Antibody Fv design against the bacterial ribonuclease VapC

This site on VapC mixes two kinds of chemistry. Hydrophobic side chains lie among acidic loop residues and arginines carried on helices, so an antibody has to cover nonpolar surface while accommodating charges of both signs.

Target sequence: MTLFLLDTNAVSDLLRRPAGPVAERVRLVGEDNICMSIVVSAELEYGAGKKADRTLERRIEEIRRRIPVMAFEQPADLHYGIIRARLEAKGRQIGANDLFIAAHALALGATLVTDNIREFSRVPDLPIENWLRH

Starting Fv: VH: QITLKESGPTLVKPTQTLTLTCTFSGFIVPLKYLGASWIRQPPGKALEWLASIDRFNEKDYNPSLKSRLTVTKDTSKNQVVLTMTNMDPVDTATYYCARRGYSGTPYWGQGTLVTVSS VL: DIQMTQSPSSLSTSVGDRVTITCRASQDIDTQLAWYQQKPGKAPKLLIYDASLLYSGVASRFSGSGSGTDFTFTISSLQPEDVATYFCQQSYDYPLTFGQGTKLEIK

Predicted structure:
Amino acid sequence: MTLFLLDTNAVSDLLRRPAGPVAERVRLVGEDNICMSIVVSAELEYGAGKKADRTLERRIEEIRRRIPVMAFEQPADLHYGIIRARLEAKGRQIGANDLFIAAHALALGATLVTDNIREFSRVPDLPIENWLRH
Amino acid sequence: QITLKESGPTLVKPTQTLTLTCTFSGFIVPLKYLGASWIRQPPGKALEWLASIDRFNEKDYNPSLKSRLTVTKDTSKNQVVLTMTNMDPVDTATYYCARRGYSGTPYWGQGTLVTVSS
Amino acid sequence: DIQMTQSPSSLSTSVGDRVTITCRASQDIDTQLAWYQQKPGKAPKLLIYDASLLYSGVASRFSGSGSGTDFTFTISSLQPEDVATYFCQQSYDYPLTFGQGTKLEIK
């Protein structure tokens, strides 16, 4: 049984397309096996605040009640430090929030669900799937 | 093997306090990150939502019963507990615990019939 | 509170017939509506969520439609095992509320 950590774009696809490709994969892998990082939840809250769209705000609130939001806890801090140091040494840095999300996935033993394969593939030993492409 | 199981007394006297326990098992995501609801159904009648508790231990109660209800979550035991005070024969019902998921509320316990009588 | 008014309260029809059940919300609930099947002595079984999305493992003869205040549940061809009571439920706002149910019988 594999735990899947959805990134911000994957959760956003669930919001925009409830019968879309991400929703189809949730059904196939089982809805008990999905979660999101607290960092993803924060990014969704920021996006809703920027748009001032009450319907979107309500849908984001609802999806956070439906999909578990995982706290960033030990050993995610250790993974963060190791990943950051390795990527900086190679000049292959990734975005700050993406680094937290990658570290979180490693700490949970989860497969990261993202369409940003190029950036996240820089992280060693991180299982990645793209549910936005067939 | 995802299961929710209600446990507690099946017979309660009027004015007594009912305590029901819902035990979660088979979930890969710990109860700490999950919410739960209690719903009851009197024999032959519609479902009535009683209470919910979320991942932050924020609680919501049916306003018509709020003064009688308490819901708590014990993550170390994988349990959600409902307490309902001052039971009356009209409270005779099957009591369900349920867990919200992506698809609304797909997970229900089998239910436990609680009879309130002298 | 959001009232859910379900119609009809009971329905008797033949195997193979198309069954339609409606649910009306007292205010706009977007698509935050689910349909459940319940057989005697059993817990409710989720069929449809988000008004129109089929829950995993549910037969394709079940469907749902609608948004806002008016919702429809359909069984395209009634089977003997579909004898049950059917409920709608809104999850838009607390308190969560259910329709009163439609008892479906054959014949």

All structures and binding outcomes here are model predictions, not assay measurements. HC and LC mark the antibody's heavy and light chains, and residues with neither label belong to VapC. Numbering runs sequentially along each chain.

In the starting design, the first baseline, HC Y102 of CDR-H3 lies against L14, V26, E31 and I67 and makes backbone hydrogen bonds with E31 and R66. HC S103 also bonds to E31, while HC R99 and HC R100 pair with D32 and E62. CDR-H1 covers M1, L3, P68, M70 and A71.

The first mutant, LC S91E, leaves predicted binding essentially unchanged. The CDR-L3 serine has no steady partner, whereas glutamate forms a salt bridge with R66. However, R66 trades its backbone bonds with HC Y102 for one with HC G101 and sits near the positive HC R100, which may cancel the gain. The baseline stays.

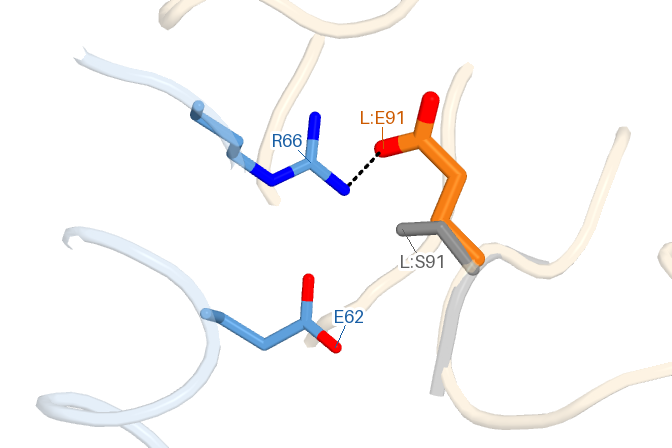
LC S91E near target E62 and R66, with the old side chain gray, the new one orange and target residues blue. In every panel, a dashed line is a polar contact in that particular model; some don't hold up in repeat predictions, and the text doesn't count them.

HC I28G, HC K32Q and HC Y102W together score far below the baseline. The original residues supply packing on M1 and L3, a salt bridge to E73 and the tyrosine's contacts around L14 and I67. The mutant cannot be placed reliably on VapC, so this result singles out no substitution. All are dropped.

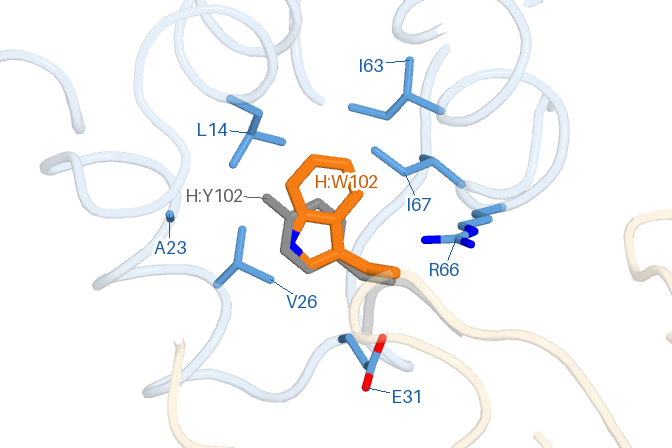
HC Y102W with target L14, A23, V26, E31, I63, R66 and I67.

With HC Y102W alone, predicted affinity falls steeply. Again no dependable pose emerges, so this substitution could by itself account for the previous result. The larger indole may fit poorly where tyrosine combines packing with backbone bonding.

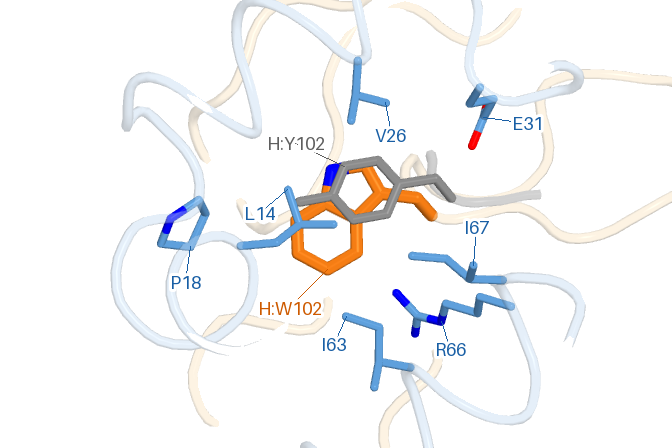
HC Y102W among target L14, P18, V26, E31, R66 and I67.

HC V29I scores above the baseline and is carried forward. Valine in this CDR-H1 position touches P68 and M70, while isoleucine, one carbon larger, touches L3 and P68. Elsewhere, LC Q32 gains a hydrogen bond to E62 and LC D50 a salt bridge to R66. The benefit could come from the longer hydrophobic reach or from these distant adjustments.

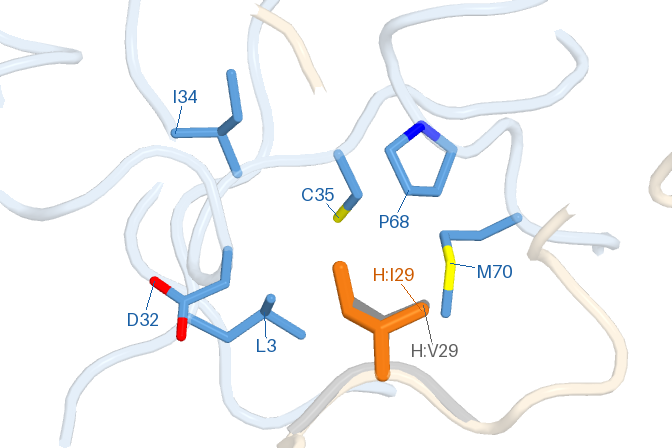
HC V29I beside target L3, P68 and M70.

HC Y107K scores about level with the baseline and is not kept. The CDR-H3 tyrosine rests on D32, which lysine only grazes despite its complementary charge. CDR-H1 gains contacts along V69, M70 and A71, perhaps offsetting the bonds that HC R100 and LC Q32 lose with E62.

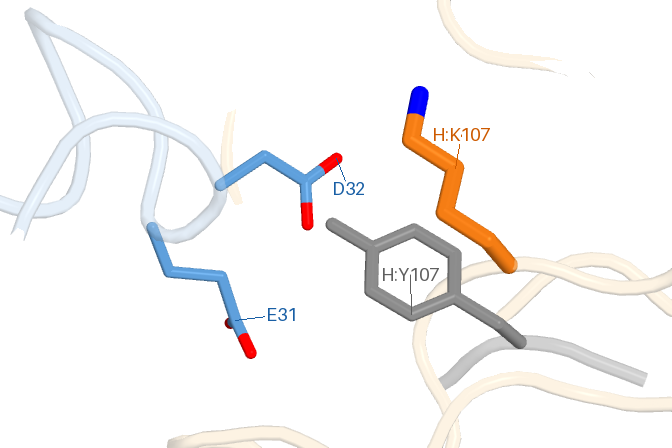
HC Y107K near target E31 and D32.

Predicted affinity rises with HC F56W, HC P106N and LC Y92F, and all three join the baseline. In CDR-H3, asparagine hydrogen-bonds to E31, which proline only brushed. LC F92 still lies against R58 but lacks the tyrosine's backbone bond to it, and neither residue at HC 56 has a steady contact. HC Y102 also reaches I63. The E31 bond is a plausible contributor, though the substitutions are not tested separately.

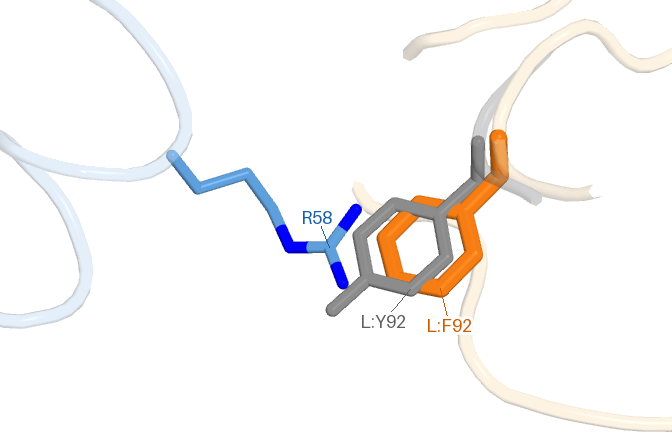
LC Y92F beside target R58.

HC S103T is far inferior by the score. Threonine keeps serine's bonds to E31, presses against that residue and adds a backbone bond to R66, while HC D60 pairs with R65. Yet R66 loses its packing with HC Y102 and its salt bridge with LC D50. The extra methyl may disturb a closely fitted part of CDR-H3, so serine stays.

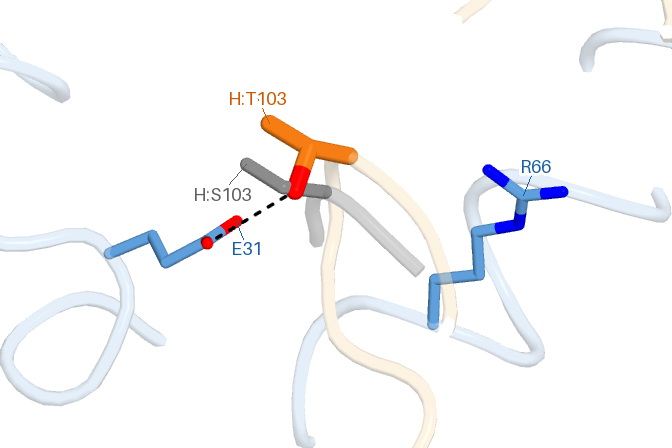
HC S103T with target E31 and R66.

Combining HC I28L with the reversions HC I29V and HC N106P greatly reduces predicted binding. Leucine contacts M1 and N33 instead of L3, valine also gives up L3, and proline cannot supply asparagine's bond to E31. Either uncovering L3 or losing that bond could matter, and the mutant is discarded.

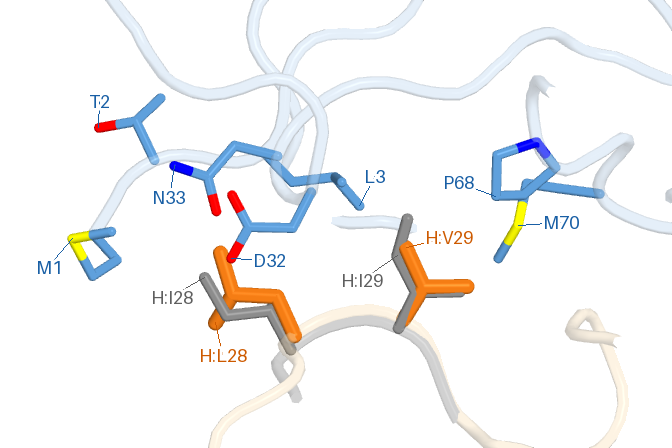
HC I29V and HC I28L near target M1, L3, N33, P68 and M70.

HC D54G, HC R55K and HC Y107F leave predicted affinity about where it was, and the baseline holds. In CDR-H2, glycine removes a marginal contact with R65. Arginine lay on V69, close to the like-charged R64; lysine keeps the charge but hardly reaches either. Phenylalanine retains the packing on D32 without the hydrogen bond, suggesting that the hydroxyl is dispensable.

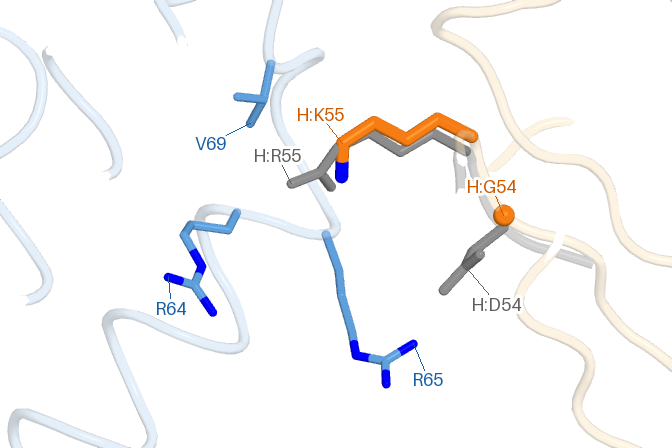
HC R55K and HC D54G near target R64, R65 and V69.

HC Y102W, now made on the updated baseline, scores below it. This time there is a pose, in which tryptophan keeps the tyrosine's packing partners and backbone bonds, and LC S56 gains contact with R27. These contacts do not explain the decline. Tyrosine is retained.

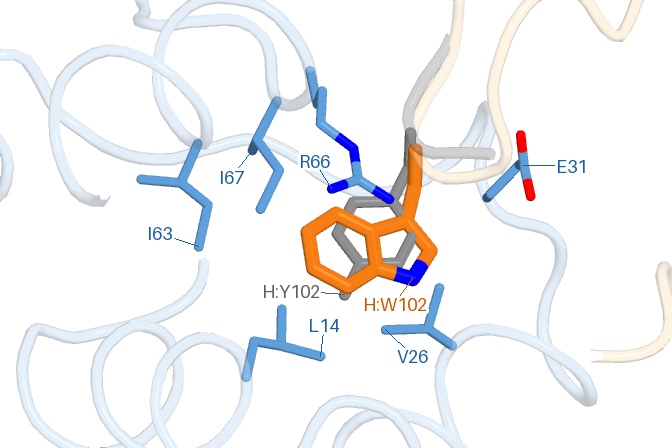
HC Y102W with target L14, V26, E31, I63, R66 and I67.

For LC Y49D, LC Y55N and LC S56Y, predicted affinity falls sharply. The framework aspartate forms a salt bridge with R66, which tyrosine only skimmed, but neighbouring LC D50 loses its own. In CDR-L2, asparagine gives up a faint E31 contact and the new tyrosine lies on R27. One salt bridge merely replaces another, and removing two aromatic rings may weaken support for the loops. None is kept.

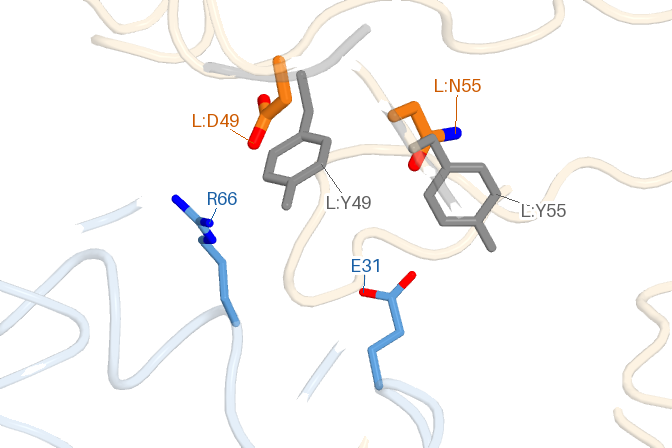
LC Y49D and LC Y55N near target E31 and R66.

HC Y102K scores far below the baseline and is rejected. The model finds no trustworthy placement for it. A flexible, charged side chain is probably a poor replacement for a ring lying against L14, I63 and I67, especially beside the positive R66.

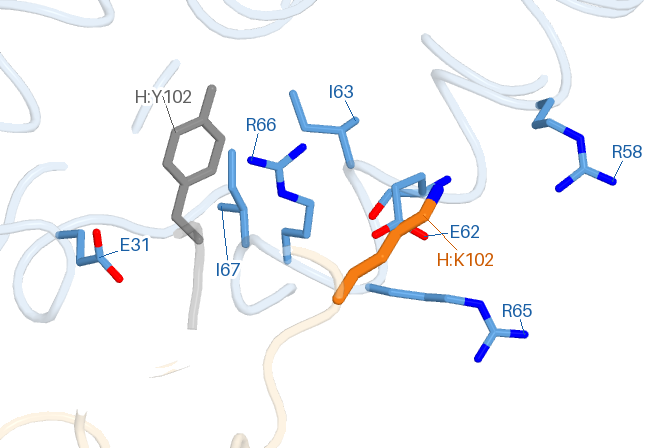
HC Y102K laid onto the earlier design's pose, near target E31, E62, I63, R66 and I67.

Predicted binding is strongly reduced by HC Y102V, HC S103R and LC Q32M together. Valine keeps backbone bonds to E31 and R66 but no longer reaches L14, I63 or I67, and the LC D50 salt bridge disappears. Arginine pairs with E31, and the CDR-L1 methionine settles on R59 and E62, where glutamine made only glancing contacts with R58 and E62. The new contacts apparently cannot make up for the losses, although no single substitution can be blamed. The baseline stands.

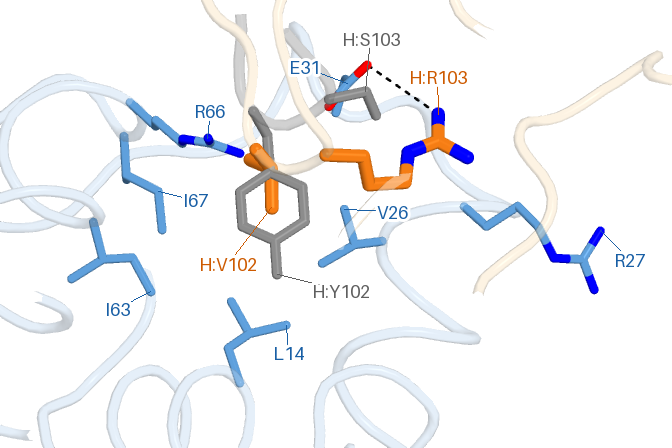
HC Y102V and HC S103R with target L14, E31, I63, R66 and I67.

HC R55Q is superior by the score and becomes the baseline. Glutamine removes the positive charge beside R64, lies against P68 and V69, and hydrogen-bonds to the V69 backbone. HC Y33 and HC W56 also close onto V69, and HC Y33 bonds to the A71 backbone. Less repulsion and a closer fit to this loop seem to outweigh contacts lost at E62, I63 and R58.

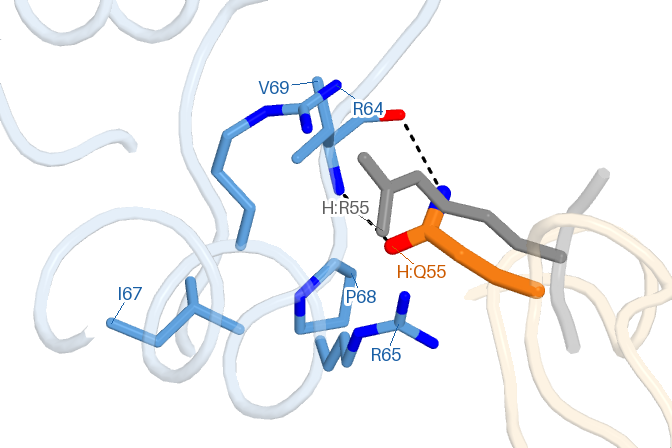
HC R55Q beside target R64, P68 and V69.

With the reversion HC I29V alone, predicted binding is roughly unchanged, and isoleucine stays. Valine keeps P68 and M70 but loses L3, while R66 loses some contacts with HC Y102 and its pairing with LC D50. The earlier advantage of isoleucine thus appears to depend on context, and this reversion may not be what drove the decline when combined with HC I28L and HC N106P.

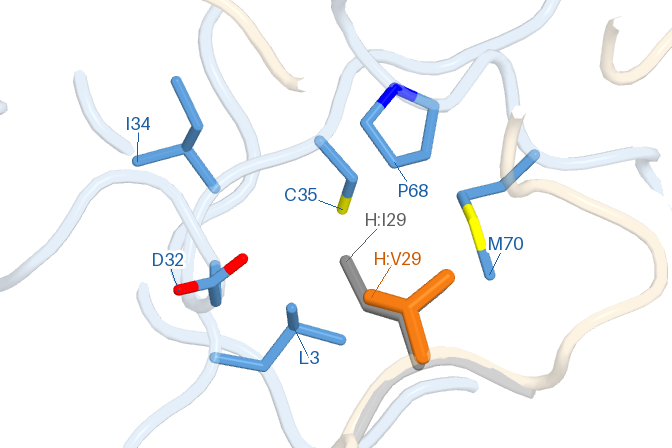
HC I29V beside target L3, P68 and M70.

The best design carries HC V29I, HC R55Q, HC F56W, HC P106N and LC Y92F. It scores far above the start, and its interface is predicted with confidence.

Final Fv: VH: QITLKESGPTLVKPTQTLTLTCTFSGFIIPLKYLGASWIRQPPGKALEWLASIDQWNEKDYNPSLKSRLTVTKDTSKNQVVLTMTNMDPVDTATYYCARRGYSGTNYWGQGTLVTVSS VL: DIQMTQSPSSLSTSVGDRVTITCRASQDIDTQLAWYQQKPGKAPKLLIYDASLLYSGVASRFSGSGSGTDFTFTISSLQPEDVATYFCQQSFDYPLTFGQGTKLEIK

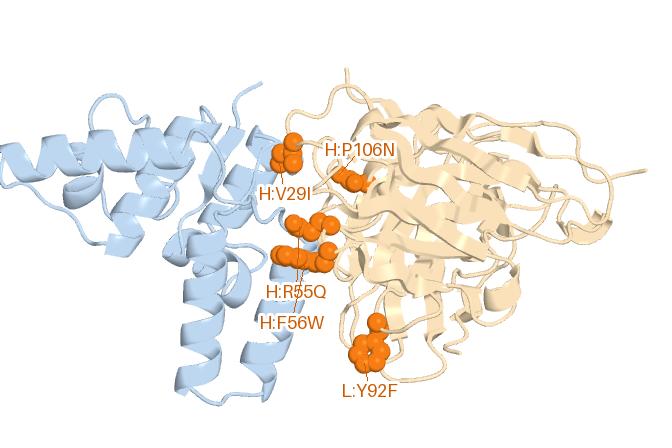
The final complex, with VapC pale blue, the Fv pale orange and side chains that differ from the start as orange spheres.

Against this site, the predictions favor a CDR-H3 with tyrosine at HC 102, packed on L14 and I67 and making backbone bonds with E31 and R66. They also favor a small serine at HC 103 facing E31. Asparagine at HC 106 adds another donor for E31, although its benefit is seen only alongside other substitutions. Over L3 and the P68 to A71 loop, the preferred design has hydrophobic side chains at HC 28 and HC 29 and a neutral hydrogen-bonding one at HC 55. HC 107 is more tolerant.

The predictions argue against tryptophan or lysine at HC 102, threonine at HC 103 and arginine beside R64. They also give little reason to pursue extra salt bridges for their own sake, since none of the mutants that introduce a charged partner for R66 or E31 scores above its baseline.